# Side-chain choices in a minibinder for an Fe2OG dioxygenase

Target, an Fe2OG dioxygenase domain-containing protein from an Acidobacteriota bacterium: MPKSDGPAHFHLFLLRNFLDPDHCARLTAELDSAPTTRAPVYLEGVEGTIHETVRKTASLHPARNTVRKIKRRLSSQKSALDEHFGTSLKDCERPQFLRYETGDFFVRHQDGNTDQLDFDHLRARRVSIVVFLNDSFSGGSLTFYDRRKKYGLAGETGLLVAFKADTVHEVLPVTSGKRFTIISWFR

Starting minibinder, 65 residues: MKRRRFRIDFVVLKNGRAKVFIFNEEGVLLAEPYDPIPEERIEEIKEELRRKMKNSDLEFRIIRE

Predicted starting complex, target first:
Amino acid sequence: MPKSDGPAHFHLFLLRNFLDPDHCARLTAELDSAPTTRAPVYLEGVEGTIHETVRKTASLHPARNTVRKIKRRLSSQKSALDEHFGTSLKDCERPQFLRYETGDFFVRHQDGNTDQLDFDHLRARRVSIVVFLNDSFSGGSLTFYDRRKKYGLAGETGLLVAFKADTVHEVLPVTSGKRFTIISWFR
Amino acid sequence: MKRRRFRIDFVVLKNGRAKVFIFNEEGVLLAEPYDPIPEERIEEIKEELRRKMKNSDLEFRIIRE
Repeated sequence: MPKSDGPAHFHLFLLRNFLDPDHCARLTAELDSAPTTRAPVYLEGVEGTIHETVRKTASLHPARNTVRKIKRRLSSQKSALDEHFGTSLKDCERPQFLRYETGDFFVRHQDGNTDQLDFDHLRARRVSIVVFLNDSFSGGSLTFYDRRKKYGLAGETGLLVAFKADTVHEVLPVTSGKRFTIISWFR
Repeated sequence: MKRRRFRIDFVVLKNGRAKVFIFNEEGVLLAEPYDPIPEERIEEIKEELRRKMKNSDLEFRIIRE
């Protein structure tokens, strides 16, 4: 079965060269030396006790001007996203910059409300955004699930991927290299 | 009218706050409905979840960092 059906099945919005390769390289270089926060979201196992870890990743904190410029670039996609998803989106959230190193991952999850869980503040996220800044890594596939169907996206430098916020997805473990991405959500 | 099942994990961090994770029966992590809460509020939050999800079967776990 050809895998070209995956993007359509998941209603993915794909925009190549959202950031050109030179821009991605400059941003990645800045991020590689930026202040880093690594949120612990796991407990280590103890005999007779099972620890579960849902996410391992690093948040990178580039210069404020870099964040502002990226947010402006993401906001410029509102009209195209509205057309693709049939929405009337507001603005995007302040972008986050993430690095996944070998062994890092994010389990299957949803970013926003579903018919199973309806909290007022979660209703705000309508569209999820992932921008790949490099492709010099192995593993780390952005993988989407819908019942028995799945589609894995290995990533491509400068690629923007958007999907409905209630789409089940994960980042498979990175097996080598460093995976740099920008994430945000439109409301 | 099938009752759904959820697992709710309260992961208590060393700073005395807990993250609240909700998994559906397929093992999918749902969007986090709360910012980290004071450990003392865990029982209150269990009751809120029972009320909001009264048509579902809930399994609560407390996991300590």

The site consists mostly of target loops. One region includes P40, Y42, E52 and V54. Another runs from F106 to the helical residues H121 and L122, mixing polar side chains with hydrophobic ones such as L117 and F119. All structures here are computed models, and all binding outcomes are predictions drawn from them.

## Round 1: K19V

Problem: What happens when valine replaces lysine in the binder's second strand?

Solution: K19V gives a predicted loss. Valine rests against target P40, which lysine only grazes, but binder L29 loses target V54 and V107 while gaining F106. That rearrangement may outweigh the new contacts. The starting design stays.

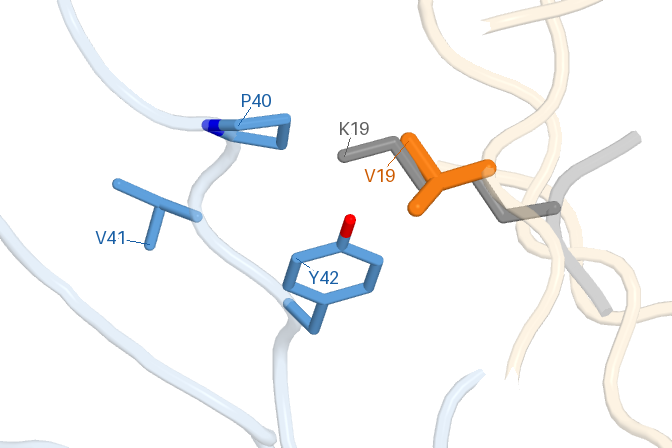
K19V near target P40, V41 and Y42, with the old side chain gray, the new one orange and target residues blue. Dashes in these pictures mark polar contacts in a single prediction; a bond that most other predictions lack is treated as absent in the text.

## Round 2: E48D

Problem: Does shortening an acidic side chain in the binder's helix matter?

Solution: E48D leaves the prediction about the same and is not kept. Neither residue has a steady target contact. The salt bridge from binder R61 to target E52 disappears without evident cost.

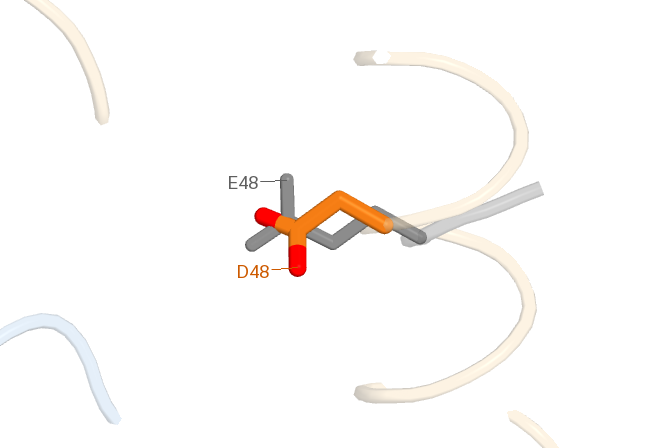
E48D, with no target residue close enough to draw.

## Round 3: F21Y+K52R

Problem: How does the binder fare with tyrosine in its second strand and arginine in its helix?

Solution: F21Y+K52R brings a predicted gain and becomes the best design so far. Y21 preserves the contact with target V54, while R52 stays against target F119 and adds a hydrogen bond to the D118 backbone. Binder L30 and Y34 gain target Q116 and F119, respectively, although binder A31 loses its backbone hydrogen bond with target Q110. Arginine is well suited to bonding with backbone carbonyls, but neither substitution can be credited alone.

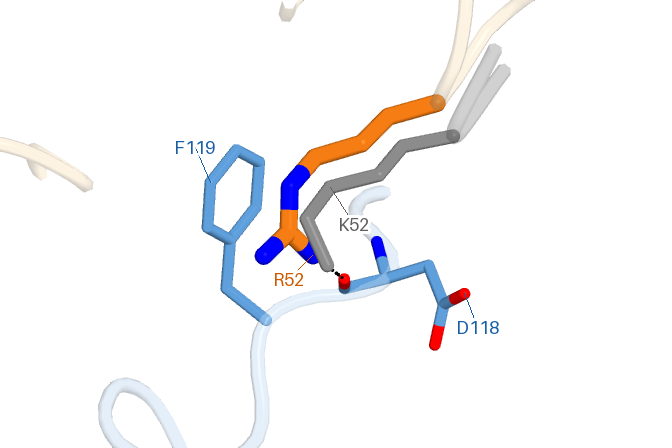
K52R beside target D118 and F119.

## Round 4: K19V

Problem: What does valine at binder position 19 do with Y21 and R52 present?

Solution: The predicted effect of K19V is strongly negative. Valine makes no steady contact, binder A31 loses target G112 and L122, and the backbone of binder P33 loses its hydrogen bond to target H121. Lysine hardly meets the target, so its value may be indirect.

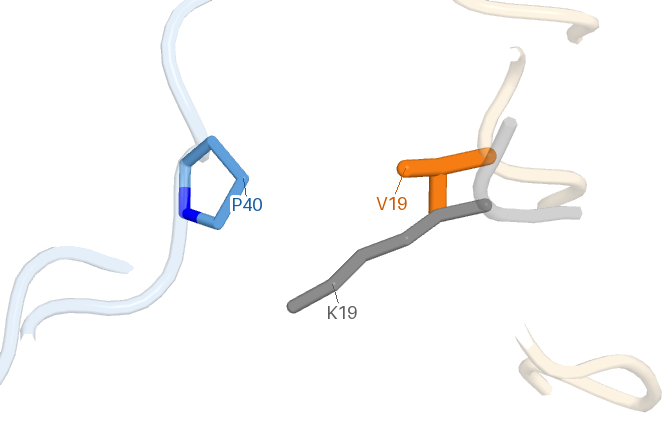
K19V with target P40.

## Round 5: K19V+N24D

Problem: What if the same valine is paired with aspartate in a binder loop?

Solution: K19V+N24D is far inferior by the score. Neither new residue steadily touches the target, so the hydrogen bond from binder N24 to target Q116 is gone. Binder A31 again leaves target G112 and L122, and new packing elsewhere apparently fails to compensate.

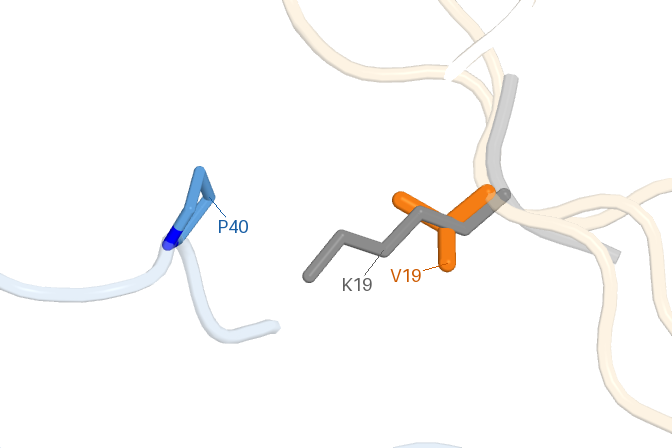
The K19V substitution of this pair, with target P40.

## Round 6: N24D

Problem: What does that aspartate do alone?

Solution: N24D produces a large predicted loss. The hydrogen bond to target Q116 fades to a glancing contact, and binder A31 loses target G112. Target R55 gains a salt bridge with binder E32 but also lies near the like-charged binder K19. Together, these changes suggest a shift in how the binder sits.

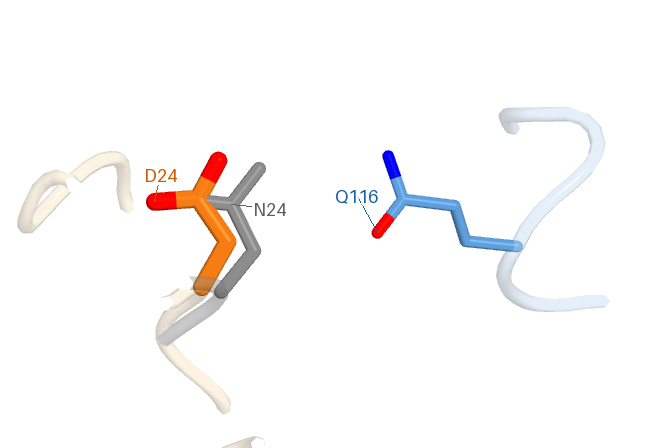
N24D with target Q116.

## Round 7: L13P+R64I

Problem: What follows from proline in the binder's first strand and isoleucine in its third?

Solution: L13P+R64I is predicted to destabilize the complex greatly. L13's packing against target P40 and R64's faint touch on target L43 both vanish, and binder A31, P33 and Y34 lose contacts too. Proline lacks a backbone NH and may disrupt the strand, though its effect is not isolated.

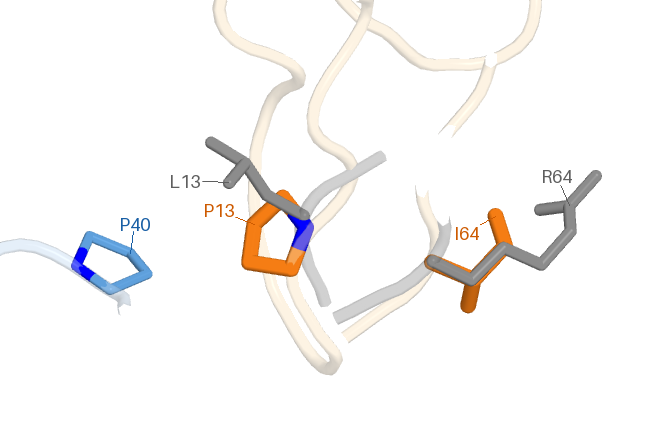
L13P+R64I with target P40.

## Round 8: F23Y+L30M

Problem: How do tyrosine in the binder's second strand and methionine in the following loop perform?

Solution: A large predicted loss follows F23Y+L30M. Y23 retains target V54, but M30 trades target L117 for Q110 while keeping Q116. Binder A31 loses target G112, and binder P33 its hydrogen bond to target H121. Branched leucine may seat this loop better, but either substitution could be responsible.

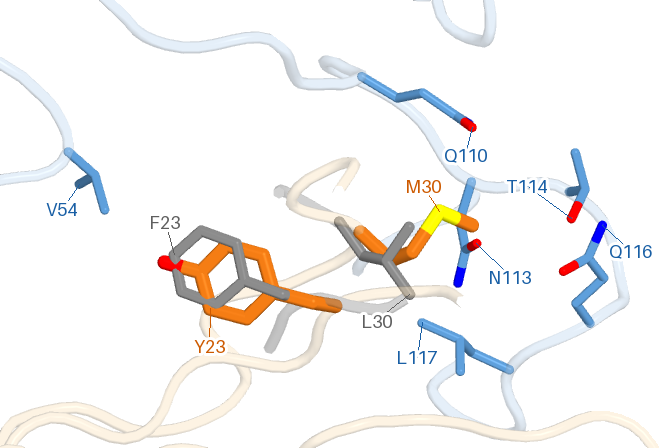
F23Y+L30M among target V54, Q110, Q116 and L117.

## Round 9: F23Y+R61N

Problem: What if that tyrosine comes with asparagine in the binder's third strand?

Solution: By the score, F23Y+R61N is far inferior. Y23 still meets target V54, but N61 does not replace arginine's salt bridge to target E52. Binder P33 and Y34 lose target F119, and binder A31 loses target G112. Since the same bridge disappears harmlessly in round 2, its loss alone is an unlikely explanation.

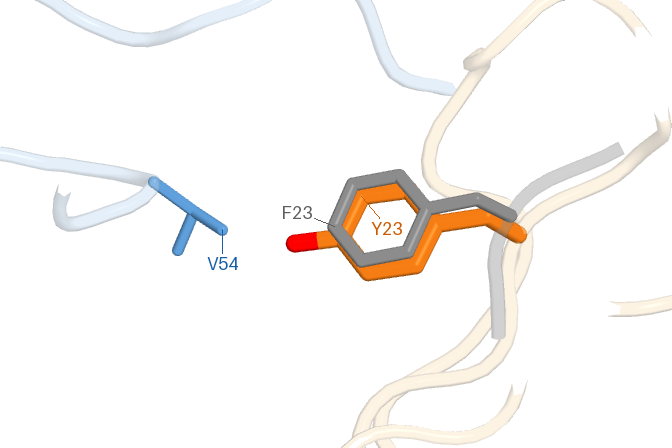
F23Y beside target V54.

## Round 10: R4L+R7T

Problem: What comes of replacing two arginines near the binder's N terminus?

Solution: R4L+R7T has a strongly negative predicted effect. In the opening loop, L4 packs against target Q116, which arginine only brushes. In the first strand, T7 gives up a salt bridge to target E52, and binder A31, P33 and Y34 also lose contacts. Removing positive charge near an acidic surface may contribute.

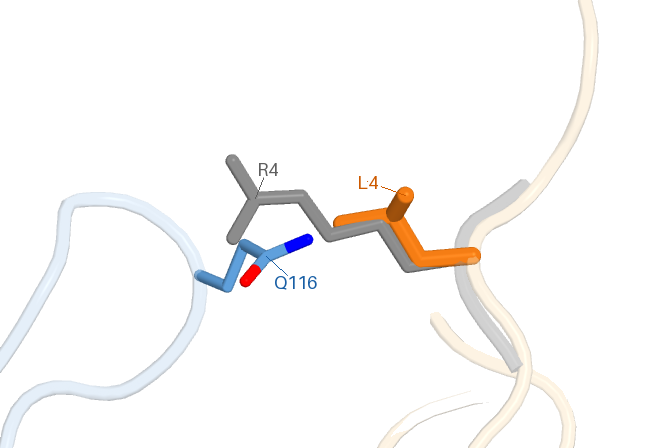
R4L near target Q116, with the old binder laid onto the new pose.

## Round 11: A31P

Problem: How does proline compare with alanine in the binder loop after the second strand?

Solution: A31P is predicted to stabilize the complex greatly and joins Y21 and R52 in the best design so far. Proline keeps alanine's contacts with target G112 and L122 and adds Q110, D111 and T114. Its ring probably fills space and stiffens the loop. Giving up the backbone NH may cost little, because this position's hydrogen bond with target Q110 is already absent.

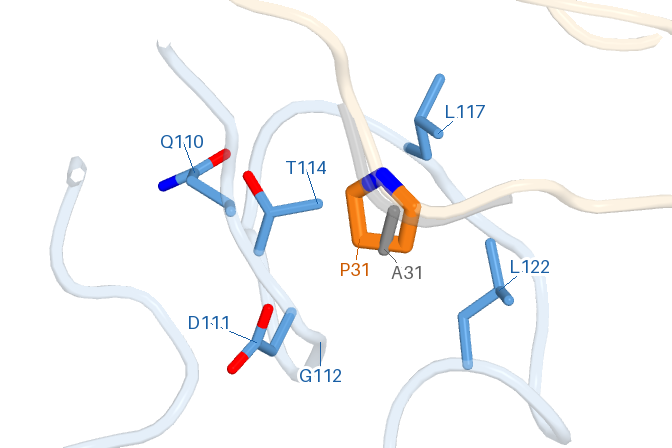
A31P among target Q110, D111, G112, T114, L117 and L122.

## Round 12: L30Y+Y34V

Problem: What happens when this binder loop gains an aromatic ring at one position and loses one at another?

Solution: L30Y+Y34V gives a large predicted loss. Beforehand, L30 lies against target Q116 and L117, and Y34 against target F119. The variant cannot be placed reliably on the target, so its contacts offer no explanation.

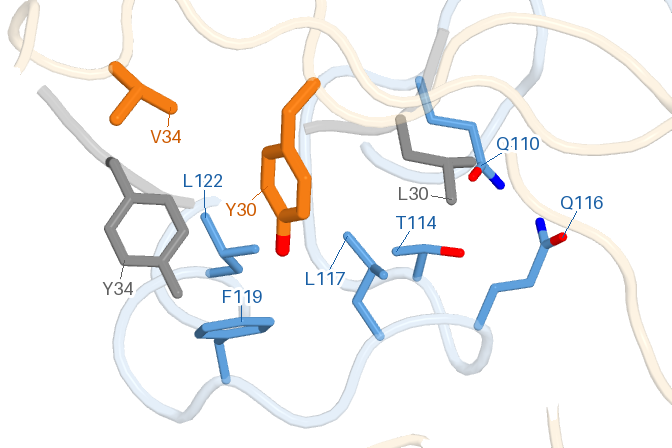
L30Y+Y34V laid onto the earlier design's pose, near target Q116, L117 and F119.

## Round 13: R52I

Problem: What changes with isoleucine in place of the binder's helical R52?

Solution: R52I is about neutral in the prediction, and arginine stays. Isoleucine loses the hydrogen bond to target D118 but still touches F119, suggesting that packing suffices here, at least with binder P31 present.

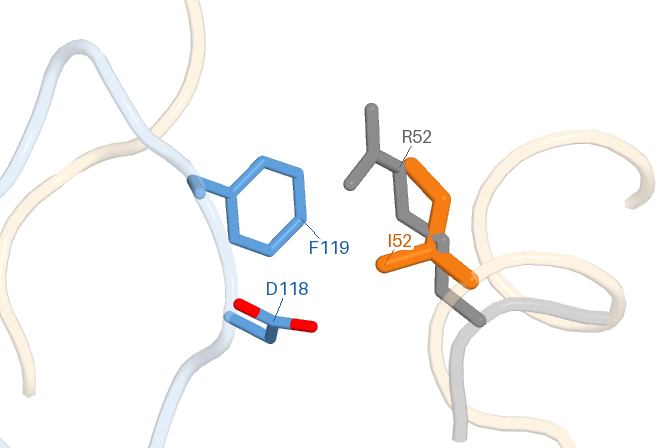
R52I beside target D118 and F119.

## Round 14: D9E

Problem: Does a longer acidic side chain in the binder's first strand make a difference?

Solution: D9E yields no clear predicted change and is not kept. It removes the close approach of like charges at target E52, but binder R61 loses its salt bridge to that residue. The effects may cancel, or both may be small.

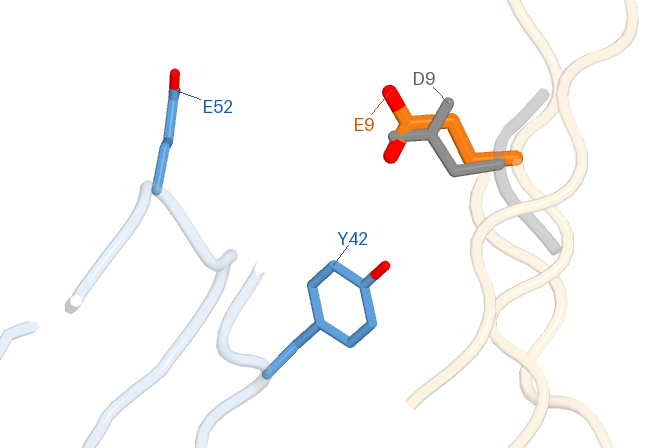
D9E with target Y42 and E52.

## Round 15: E26Q

Problem: What is the effect of neutralizing a glutamate in a binder loop?

Solution: E26Q is level by the score, so glutamate remains. Both residues hydrogen-bond to target R108 through their own backbone, which probably explains the indifference to charge. Binder V11 loses target Y42 without apparent penalty.

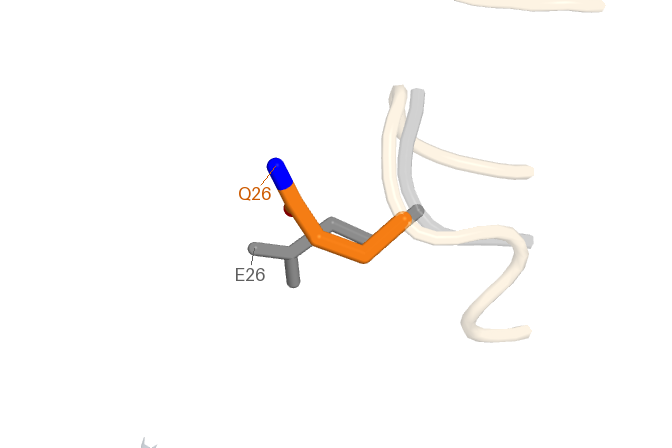
E26Q, with no target residue near enough to show.

## Round 16: D9H

Problem: How does histidine fare at binder position 9?

Solution: The predicted effect of D9H is negligible, and aspartate stays. Histidine only grazes target E52 and removes the like-charge pairing, while binder R61 again loses its bridge, much as with D9E.

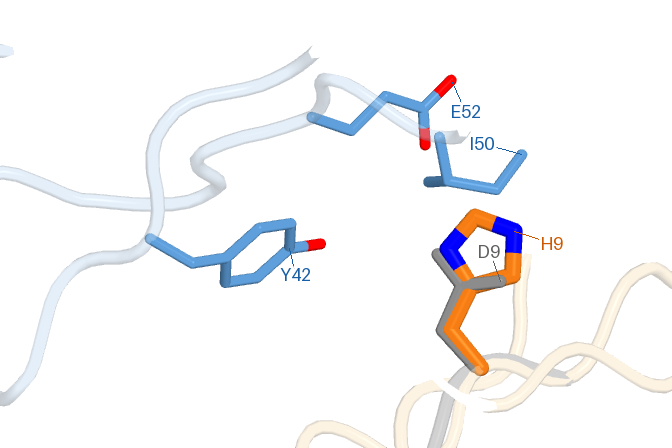
D9H with target Y42, I50 and E52.

## Round 17: M53L

Problem: What does leucine do in the loop just after the binder's helix?

Solution: M53L brings neither a predicted gain nor a loss and is not adopted. Leucine packs against target L117, which methionine only skims in the best design so far. Closer hydrophobic contact here seems to add little.

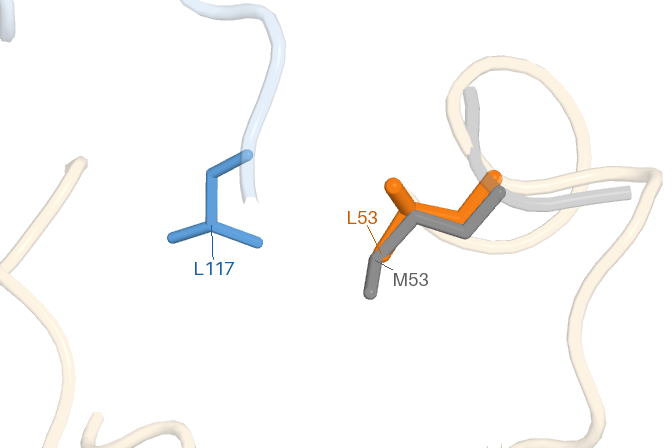
M53L beside target L117.

## Round 18: N24D

Problem: How does aspartate at binder position 24 behave with P31 present?

Solution: N24D now leaves the prediction essentially unchanged and is not kept. Aspartate retains the hydrogen bond to target Q116 and packs against it, while binder R4 loses that contact. Only A31P distinguishes this variant from that of round 6, suggesting that proline steadies the interface enough to accommodate the charge.

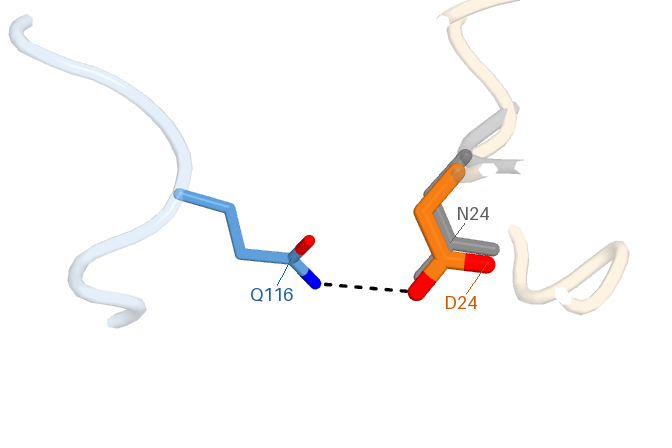
N24D beside target Q116.

## The final design

The best design overall carries F21Y+A31P+K52R: MKRRRFRIDFVVLKNGRAKVYIFNEEGVLLPEPYDPIPEERIEEIKEELRRRMKNSDLEFRIIRE

It is far superior to the start by the score, and its interface is modeled with confidence.

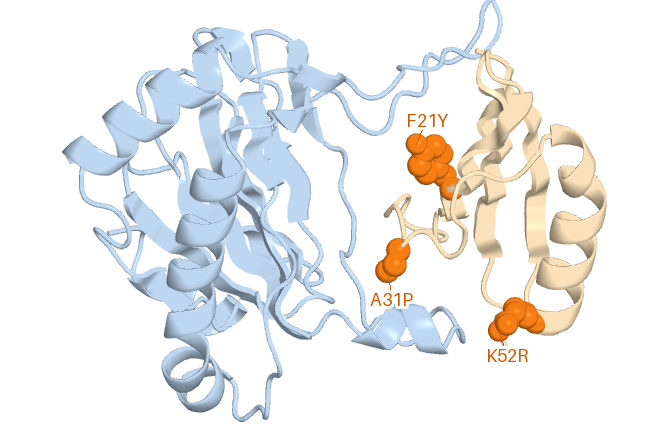
The final complex, with the target pale blue, the binder pale orange and side chains that differ from the start as orange spheres.

## What does this target want from a binder?

The predictions favor a closely fitted binder loop from V28 to Y34. Proline at 31, against the target's Q110 to T114 stretch and L122, gives the clearest benefit. Around it, binder V28 and L29 pack against target H109, L29 pairs its backbone with target R108 and Q110, L30 covers target L117, and P33 and Y34 meet target F119.

Outside that loop, the favored design places aromatic residues 21 and 23 against target V54, arginine 7 opposite target E52, and arginine 52 against target F119, where isoleucine does about as well. Binder positions 9, 26, 48 and 53 tolerate the substitutions tried, while asparagine is the safer choice at 24.

The predictions disfavor K19V, N24D without P31, and the pairs L13P+R64I, F23Y+L30M, F23Y+R61N, R4L+R7T and L30Y+Y34V. Most large predicted losses coincide with binder residue 31 leaving target G112, so they argue for preserving the fit of this loop even when substituting far from it.